Threonylcarbamoyl-AMP synthase: a self-test in binder design

The target is threonylcarbamoyl-AMP synthase from Vibrionales; the sequence shown may be one domain of it.

Target sequence: MANVEQCVEALRRGEVIAYPTEGVFGVGCDPDDSSAIEALLAVKDRQKAKGLILIAASLEQLNGYIDMSQLPDSVKEQVKASWPGPVTWVMPKGEKVTSWVSGQFDTVAVRVSDHPDVQALCQAFGKPITSTSANLAGEPPCMSVADVELHLAERVKTVFDGKTGNRDKPTEIRDALTGNILRQG

Starting binder sequence: LDGFTQDEVIDLLKEALRLPSKSPKTFKYTLAAVYVMADDESLAAFKKEAEELLKIFDKIAKQEREAAQ

Backbone model:
């Protein structure tokens, strides 16, 4: 098990970490490090084409990763009102986002989480972290440090010592071009 | 818990197919959400058709940009 400092050191080395989110544990790495993302995809046996979520501590951390200038003003206000919170938005990607994050799309799925461990990790790291569920292909997501250590220990060496949030529903997912809810949270 | 279920994937694709000519970008954003959030089993039934439709929308979008020049 690892603390914030140990996880940030792992991220800076280009390593994959496991960490708790609102409902499940996720795995993530430095979004600007293609070798780190390649390692994360290998942990999951995940296709690059599917893309990854970026999770952040603040809207300011998403500068350069999203292009809000393409959004209607009403949607910009809805984005700001939803965050920090359990709402993921599909956004036009910014100049910092490569195909390692966006996959086959010119969009990026992003969330500013109010989970205290995500806040601490992203604040200490100083930028967003990539995110996908902590599971092997075809298996349910890990819900605890014990699950991660049991199922992913050979692949992910650094596991944040924390607990998932109290959320019993999936996060809400919205389309930033229209504000439409794709999945109600 | 953060992933889309097979039913959610089906519902999103039906909605997007209902309005493809009105919002090619919205279909693309819906598909991006489904790809990033859904597991491979949930995608399997629709992946080929979704990828073909994505190619069609990219072609339409390119034609619209060129016509506006």
């Amino acid at each position: 098990m690892a603390n914030v400092e140990q996880c940030v050191e792992a991220l800076r080395r280009g390593e994959v970490i496991a960490y708790p989110t609102e409902g499940v544990f996720g795995v993530g790495c430095d979004p600007d490090d293609s070798s780190a993302i390649e390692a994360l995809l290998a942990v999951k046996d995940r296709q690059k084409a599917k893309g990854l979520i970026l999770i952040a501590a603040s809207l300011e951390q998403l500068n350069g990763y999203i292009d809000m200038s393409q959004l209607p003003d009403s949607v910009k206000e809805q984005v700001k009102a939803s965050w920090p919170g359990p709402v993921t938005w599909v956004m036009p990607k910014g100049e910092k986002v490569t195909s390692w994050v966006s996959g086959q799309f010119d969009t990026v799925a992003v969330r500013v989480s109010d989970h205290p461990d995500v806040q601490a990790l992203c604040q200490a790291f100083g930028k967003p972290i990539t995110s996908t569920s902590a599971n092997l292909a075809g298996e349910p997501p890990c819900m605890s440090v014990a699950d991660v250590e049991l199922h992913l220990a050979e692949r992910v060496k650094t596991v944040f010592d924390g607990k998932t949030g109290n959320r019993d529903k999936p996060t809400e997912i919205r389309d930033a071009l229209t504000g439409n809810i794709l999945r109600q949270g | 818990l953060d992933g889309f279920t097979q039913d959610e994937v089906i519902d999103l694709l039906k909605e997007a197919l209902r309005l493809p000519s009105k919002s090619p970008k919205t279909f693309k954003y819906t598909l991006a959400a489904v790809y990033v959030m859904a597991d491979d089993e949930s995608l399997a039934a629709f992946k080929k058709e979704a990828e073909e439709l994505l190619k069609i929308f990219d072609k339409i979008a390119k034609q619209e940009r060129e016509a506006a020049q």

Nobody has measured binding here: every structure and every outcome below is a computed prediction.

Trial 1. The starting design is the running best. What happens when the binder takes three mutations together: phenylalanine 4 to glutamine in the N-terminal loop, and lysine 25 to leucine and alanine 32 to tyrosine in helix 2?

Result: Predicted binding is much weaker, so the starting design remains the running best. Before the change, Phe4 packs against target Ile173 and Arg183, Lys25 lies against target Leu177, and Ala32 meets target Phe105. Afterwards the model cannot place the binder with confidence, so no new contacts can be read. Losing the aromatic ring at position 4 may contribute, but the three mutations are not separated.

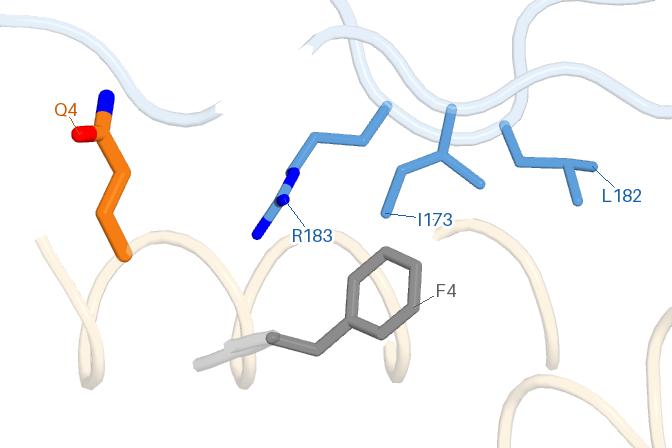
Phenylalanine 4 to glutamine, with the old side chain gray, the new one orange and target Ile173, Leu182 and Arg183 blue, the variant laid onto the earlier design's pose. Throughout, dashed lines are the polar contacts of just the one model drawn; some don't hold up in repeat predictions, and the text doesn't count them.

Trial 2. From the same running best, what do aspartate 2 to leucine, glutamate 8 to proline and leucine 12 to arginine do? Position 2 is in the loop; 8 and 12 are in helix 1.

Result: A large predicted loss; nothing is carried forward. In the running best, the backbone of Asp2 hydrogen-bonds to target Arg183, Glu8 packs on that same arginine, and Leu12 covers target Leu182. None of this survives in a trustworthy pose. One plausible factor is the loss of Glu8's negative charge beside a positive arginine.

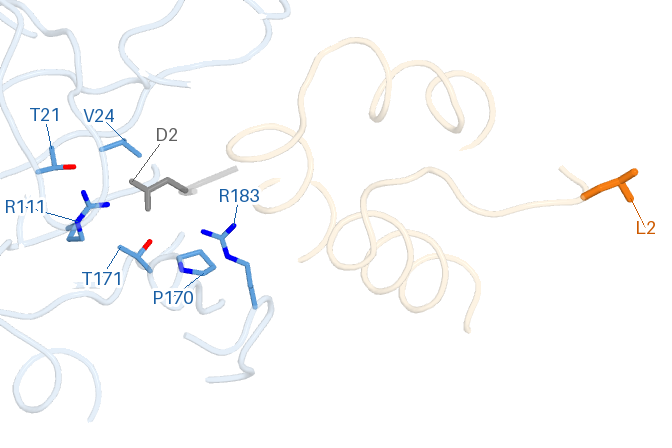
Aspartate 2 to leucine, laid onto the earlier design's pose, with target Thr21, Val24, Arg111, Pro170, Thr171 and Arg183.

Trial 3. Three mutations now fall in helix 2: threonine 26 to serine, lysine 28 to tyrosine and alanine 33 to glycine. How does the variant compare?

Result: It is predicted to bind far worse, and the running best stands. Lys28 had formed a salt bridge with target Asp106. Thr26 only grazed target Asp175 and Thr178, and Ala33 lightly touched target Val90, Ile173 and Leu182. The variant's placement is too uncertain to show replacements. Tyrosine cannot supply lysine's positive charge, which may matter opposite Asp106.

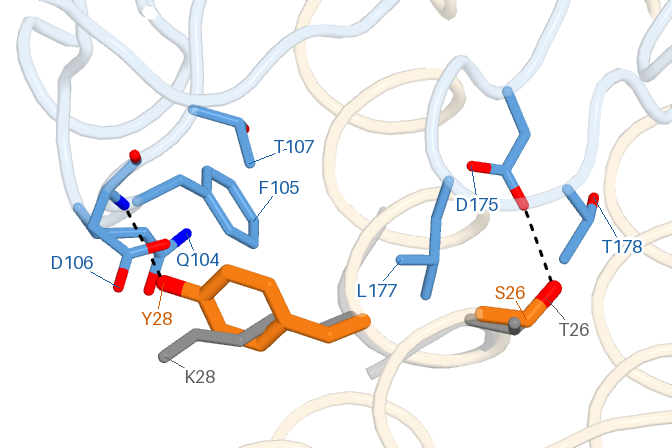
Lysine 28 to tyrosine and threonine 26 to serine, near target Gln104, Phe105, Asp106, Thr107, Asp175, Leu177 and Thr178.

Trial 4. What follows from leucine 31 to phenylalanine, alanine 32 to lysine and alanine 33 to glutamate, three neighbors in helix 2?

Result: The modelled interaction gets much weaker, and the mutations are dropped. Leu31 and Ala32 both pack on target Phe105 in the running best, while Ala33 makes only light contact with target Val90, Ile173 and Leu182. The model finds no reliable arrangement for the new trio. Lysine is much bulkier than alanine, which may be hard to fit at position 32.

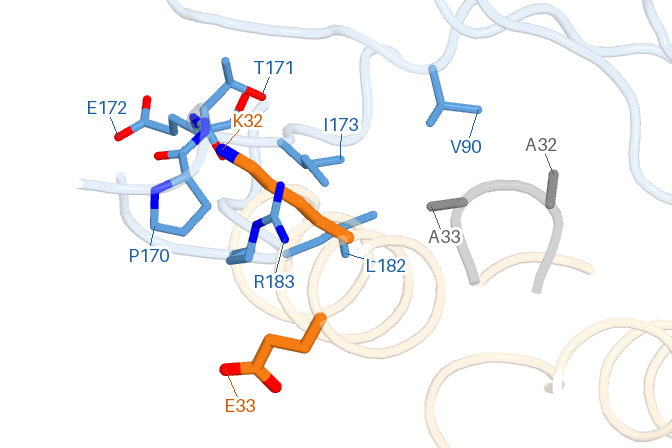
Alanine 33 to glutamate and alanine 32 to lysine, laid onto the earlier design's pose, with target Val90, Pro170, Thr171, Glu172, Ile173, Leu182 and Arg183.

Trial 5. How does the running best respond to leucine 31 to methionine in helix 2 with alanine 38 to leucine in the loop that follows?

Result: Predicted binding is strongly reduced, and neither mutation is kept. Leu31 had packed on target Phe105, and the backbone of Ala38 had hydrogen-bonded to target Lys50. With the binding pose now uncertain, the fate of either contact is unknown. The larger side chain at position 38 may disturb the backbone contact there.

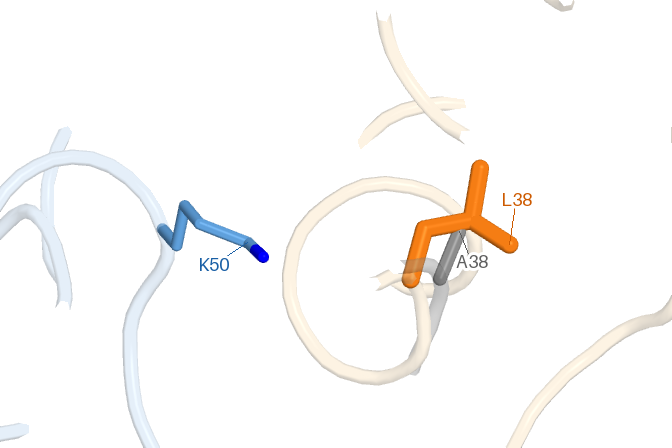
Alanine 38 to leucine, beside target Lys50.

Trial 6. Consider phenylalanine 4 to leucine in the loop, with tyrosine 29 to phenylalanine and methionine 37 to isoleucine in helix 2. What is the effect?

Result: Again a large predicted loss, with no change to the running best. Phe4 had packed on target Ile173 and Arg183, and Met37 on target Ile53 and Ile173. Tyr29 had the broadest contact, against target Val90, Met91, Pro92, Thr107, Asp175 and Leu177. No dependable pose remains to compare. Leucine, like the glutamine tried earlier at position 4, lacks phenylalanine's ring, a possible part of the cause.

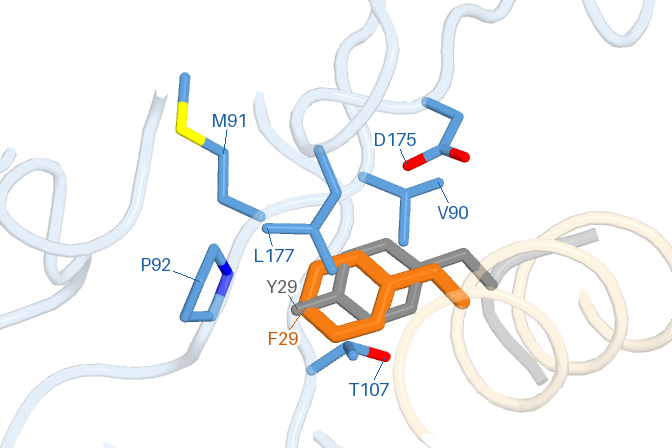
Tyrosine 29 to phenylalanine, with target Val90, Met91, Pro92, Thr107, Asp175 and Leu177.

Trial 7. Mutations now come from three helices: glutamate 8 to leucine in helix 1, methionine 37 to arginine in helix 2 and aspartate 40 to serine in helix 3. What happens?

Result: The variant is predicted to bind far worse and is set aside. The old contacts were Glu8 against target Arg183, Met37 against target Ile53 and Ile173, and a salt bridge from Asp40 to target Lys50. The model offers no secure view of what replaces them. A charged arginine is probably a poor match for the two greasy isoleucines, though its share of the loss is unknown.

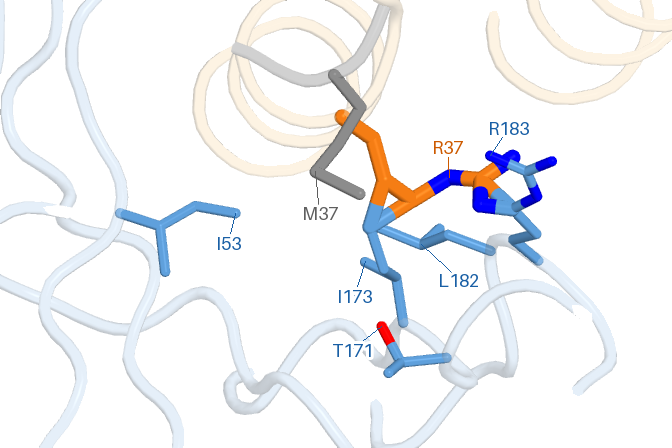
Methionine 37 to arginine, with target Ile53, Thr171, Ile173, Leu182 and Arg183.

Trial 8. Helix 2 takes threonine 26 to glutamine, tyrosine 35 to phenylalanine and valine 36 to threonine. Is the result better, worse or level?

Result: Worse: predicted binding is reduced, and the running best is retained. This time the contacts can be read. Residue 35 keeps target Phe105 but loses target Lys50 and Gln104, perhaps because phenylalanine lacks tyrosine's polar hydroxyl. Gln26 gains packing on target Leu177, and Phe4 gains target Leu182. Thr36 keeps its backbone hydrogen bond to target Arg46 and its packing on target Leu52, while its side chain adds a hydrogen bond to the backbone of target Lys50. These gains do not rescue the variant.

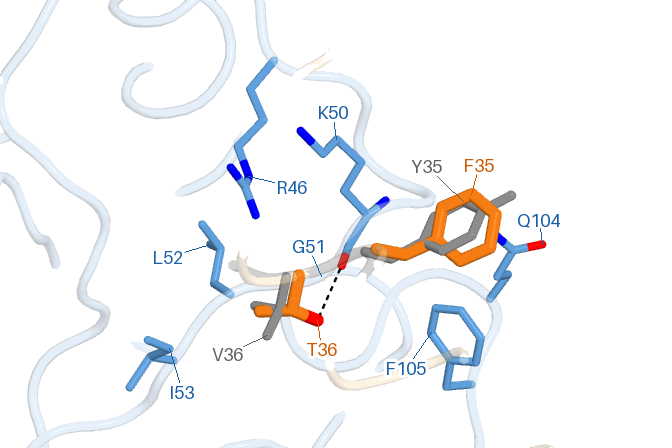
Valine 36 to threonine and tyrosine 35 to phenylalanine, with target Arg46, Lys50, Gly51, Leu52, Ile53, Gln104 and Phe105.

Trial 9. What do leucine 1 to valine in the loop, leucine 31 to phenylalanine in helix 2 and lysine 47 to arginine in helix 4 do together?

Result: Predicted binding is far weaker, so all three are discarded. Leu1 had packed on target Val24 and Met143, Leu31 on target Phe105, and Lys47 had hydrogen-bonded to target Gln47. The new complex is not placed convincingly. Valine is smaller than leucine and may cover less of the surface at position 1.

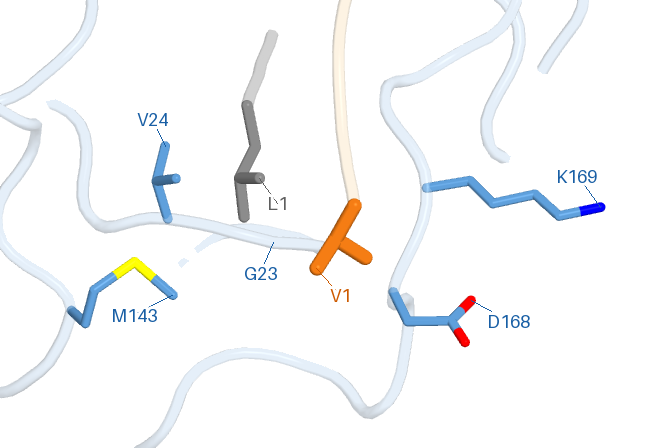
Leucine 1 to valine, laid onto the earlier design's pose, with target Gly23, Val24, Met143, Asp168 and Lys169.

Trial 10. How does the design fare with tyrosine 35 to tryptophan at the end of helix 2 and alanine 38 to lysine in the next loop?

Result: It suffers a large predicted loss, and the running best is unchanged. Tyr35 had packed on target Lys50, Gln104 and Phe105, while Ala38 used its backbone to hydrogen-bond to target Lys50. The variant's own contacts cannot be trusted. Lysine 38 may add unfavorable positive charge near target Lys50.

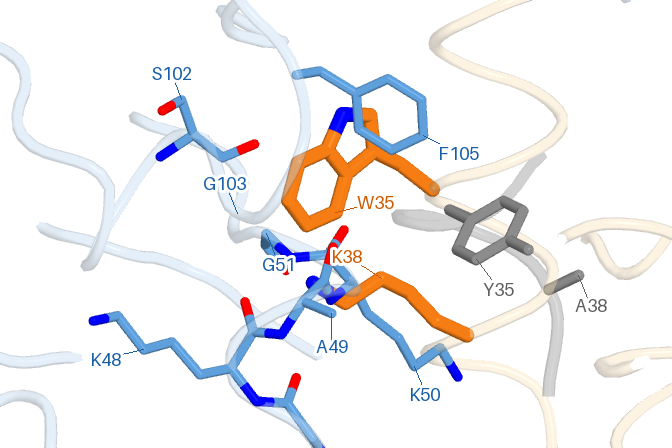
Tyrosine 35 to tryptophan and alanine 38 to lysine, laid onto the earlier design's pose, with target Gln47, Lys48, Ala49, Lys50, Gly51, Ser102, Gly103 and Phe105.

Trial 11. Aspartate 2 to tyrosine in the loop joins alanine 32 to tyrosine and valine 36 to aspartate in helix 2. What is predicted?

Result: The modelled interaction becomes much weaker, and nothing is adopted. At stake were the backbone hydrogen bond from Asp2 to target Arg183, Ala32's packing on target Phe105, and Val36's packing on target Leu52 plus its backbone bond to target Arg46. No confident replacement appears. Charged aspartate is likely a poor substitute for valine against greasy Leu52.

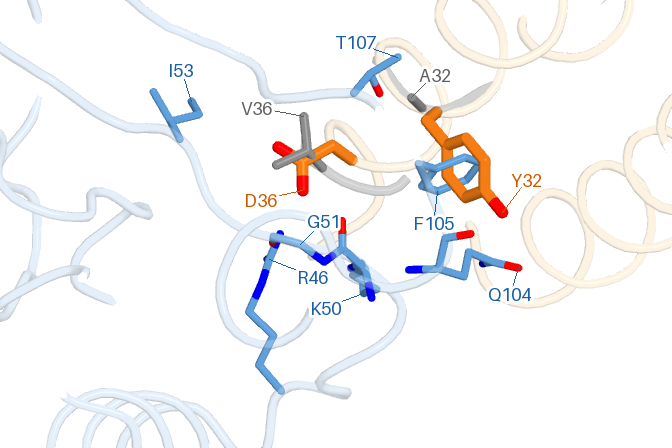
Valine 36 to aspartate and alanine 32 to tyrosine, laid onto the earlier design's pose, with target Arg46, Lys50, Gly51, Ile53, Gln104, Phe105 and Thr107.

Trial 12. What is the outcome of leucine 12 to valine in helix 1, aspartate 40 to alanine in helix 3 and lysine 47 to arginine in helix 4?

Result: Predicted binding drops sharply, and the starting design is still the running best. Leu12 had packed on target Leu182, Asp40 had paired with target Lys50, and Lys47 had hydrogen-bonded to target Gln47. The variant gives no firm pose. Alanine, like the serine tried before it, removes Asp40's charge, a likely but unisolated handicap.

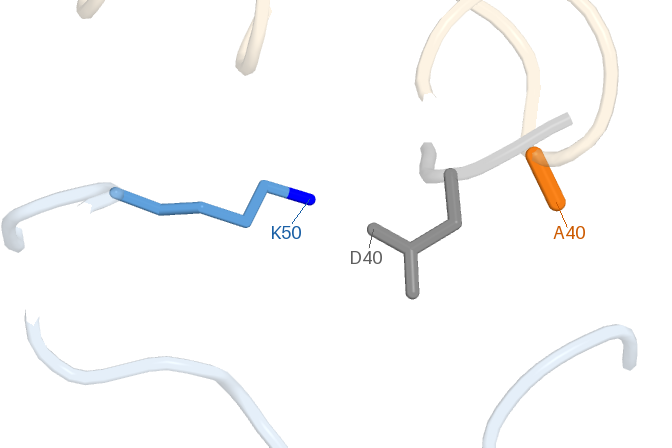
Aspartate 40 to alanine, laid onto the earlier design's pose, with target Lys50.

Trial 13. Now try aspartate 2 to glutamate in the loop and methionine 37 to leucine in helix 2. What changes?

Result: Predicted binding is improved, and the variant becomes the running best with both mutations. Glu2 keeps the backbone hydrogen bond to target Arg183, while its side chain adds a hydrogen bond to target Thr171 and packs on it. Leu37 retains Met37's contacts with target Ile53 and Ile173. The new polar contact at position 2 may help, though the pair was not split.

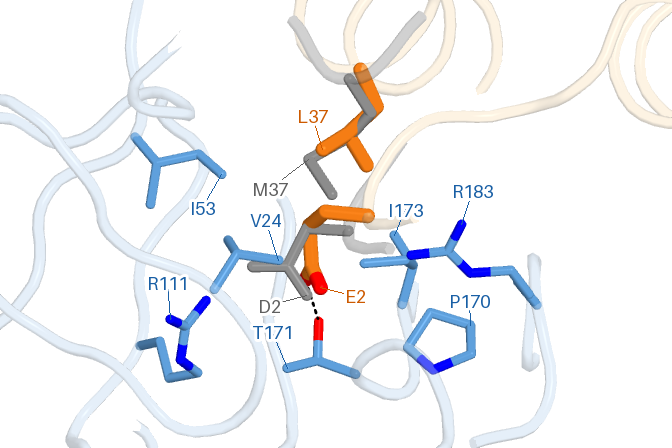
Aspartate 2 to glutamate and methionine 37 to leucine, with target Val24, Ile53, Arg111, Pro170, Thr171, Ile173 and Arg183.

Trial 14. To this new running best, add isoleucine 10 to lysine in helix 1, with serine 42 to isoleucine and alanine 45 to lysine in helix 3. What happens?

Result: A further predicted gain; all three mutations are carried forward. Yet none of these positions has a steady target contact before or after. Elsewhere, the side chain of Glu2 gains a hydrogen bond to the backbone of target Thr171. The contacts do not show how the mutations would produce the gain.

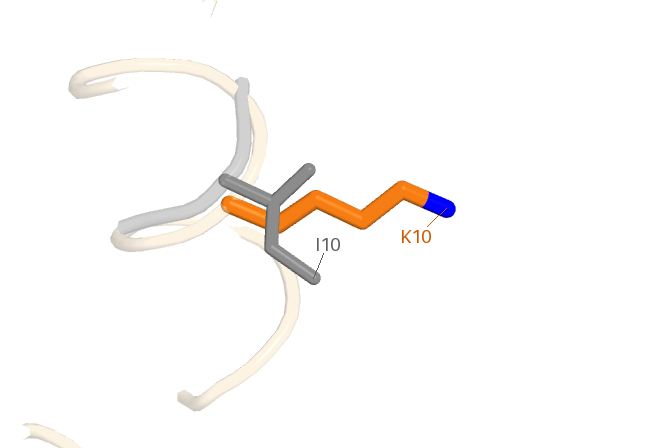
Isoleucine 10 to lysine, with no target residue close enough to be drawn.

Trial 15. Next come glutamate 2 to aspartate in the loop, threonine 26 to leucine in helix 2 and leucine 54 to asparagine in helix 4. How does this set score against the running best?

Result: It is predicted to bind better and takes over as the running best. Asp2 keeps every contact of Glu2 with target Thr171 and Arg183 and adds a salt bridge with target Arg111. Leu26 extends packing from target Thr178 to Asp175 and Leu177. Asn54 gives up only a faint touch on target Gln104 and Phe105, while Phe57 gains packing on Gln104. The added charge pairing at position 2 is one plausible contributor among several.

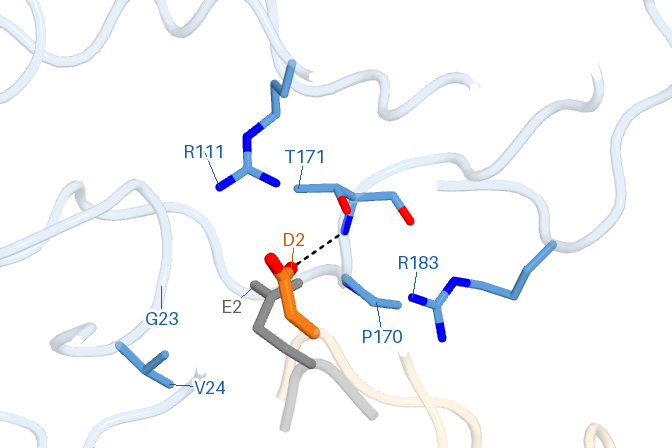
Glutamate 2 to aspartate, with target Gly23, Val24, Arg111, Pro170, Thr171 and Arg183.

Trial 16. What if glutamine 6 becomes glutamate in helix 1, threonine 30 becomes isoleucine in helix 2, and asparagine 54 returns to leucine in helix 4?

Result: Predicted binding is essentially unchanged, so the running best stays and these mutations are not carried forward. Position 6 has no steady target contact either way. Ile30 only brushes target Leu182, and Leu54 gains packing on target Phe105. Extra greasy contact at position 54 evidently brings no clear net benefit in this combination.

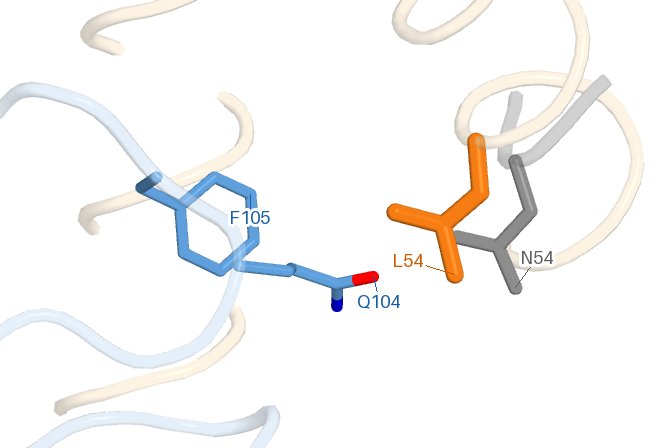
Asparagine 54 to leucine, with target Gln104 and Phe105.

Trial 17. What is the effect of lysine 28 to histidine in helix 2 and phenylalanine 57 to leucine in helix 4?

Result: A large predicted loss; both mutations are rejected. His28 replaces the salt bridge to target Asp106 with packing on Phe105 and Asp106 and a side-chain hydrogen bond to the backbone of Asp106. Leu57 keeps target Phe105 but loses Gln104. Tyr35 gains Gln104 and Leu43 gains target Lys50, but Asp2 loses its hydrogen bond to the backbone of target Thr171, Glu8 its packing on Arg183, and Leu26 its packing on Leu177. Histidine's weaker positive charge may suit Asp106 less well than lysine's.

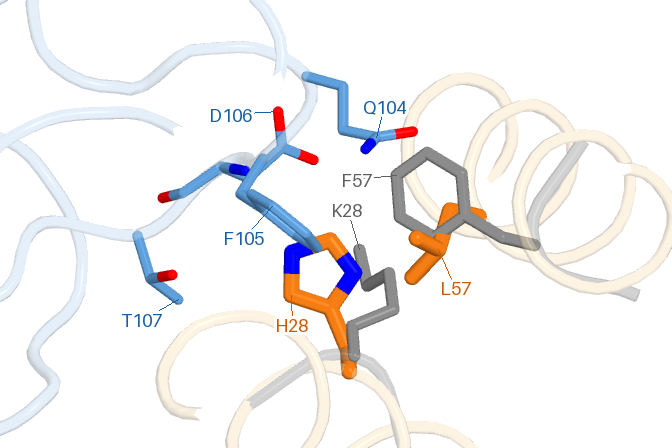
Lysine 28 to histidine and phenylalanine 57 to leucine, with target Gln104, Phe105, Asp106 and Thr107.

Trial 18. Finally, how do leucine 31 to isoleucine in helix 2 and asparagine 54 to leucine in helix 4 perform together?

Result: Predicted binding is weaker, and the running best survives. Ile31 barely meets target Phe105, where Leu31 had packed firmly, although Leu54 now packs there. Leu1 gains target Gly23 and Phe4 gains target Leu182. Against that, Asp2 loses its hydrogen bond to the backbone of target Thr171, and both Lys25 and Leu26 lose target Leu177. Isoleucine's different shape may fit Phe105 less well.

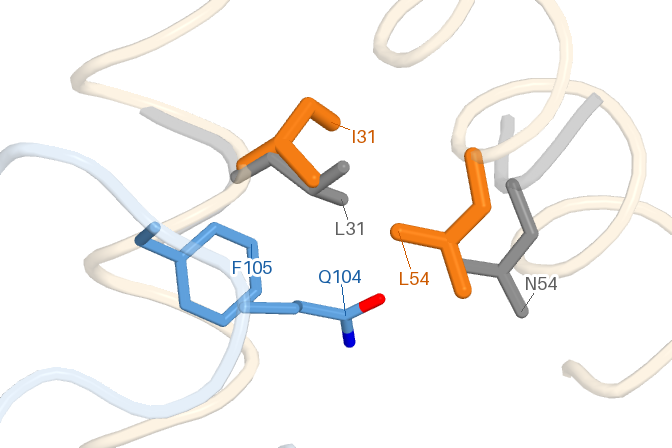
Asparagine 54 to leucine and leucine 31 to isoleucine, with target Gln104 and Phe105.

The overall best is therefore the design from trial 15, with a large predicted gain over the start. It differs by lysine 10, leucine 26, leucine 37, isoleucine 42, lysine 45 and asparagine 54; position 2 is aspartate again, as it began.

Final binder sequence: LDGFTQDEVKDLLKEALRLPSKSPKLFKYTLAAVYVLADDEILAKFKKEAEELNKIFDKIAKQEREAAQ

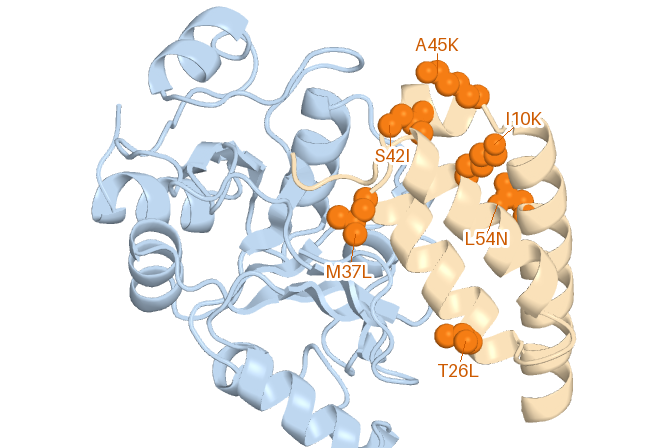
The whole final complex, with the target pale blue, the binder pale orange and the side chains that differ from the start as orange spheres.

What does this target want from a binder? The predictions favor a small acidic residue at position 2, able to engage target Thr171, Arg111 and Arg183; leucine and tyrosine there appear only in losing sets. They also favor keeping charge partners: Glu8 for Arg183, Lys28 for Asp106 and Asp40 for Lys50. Every set that replaces one of these loses heavily, though always alongside other mutations.

Between the charges, the interface is mostly greasy and aromatic. Phe4, Leu12, Tyr29, Leu31 and Tyr35 are best retained on present evidence, with Phe57 covering target Gln104 and Phe105. Leucine suits positions 26 and 37 in the improved sets, whereas arginine or isoleucine at 37 appears only in losing ones. Small alanines at 32, 33 and 38 also seem worth keeping.

The predictions advise against putting charge into greasy contacts, or bulk where alanine sits. They also warn against counting contacts alone: leucine 54 touches more of the target than asparagine without a predicted benefit, and the helpful set at positions 10, 42 and 45 touches nothing. Because mutations were tried in groups, these remain leads to test one at a time, not settled rules.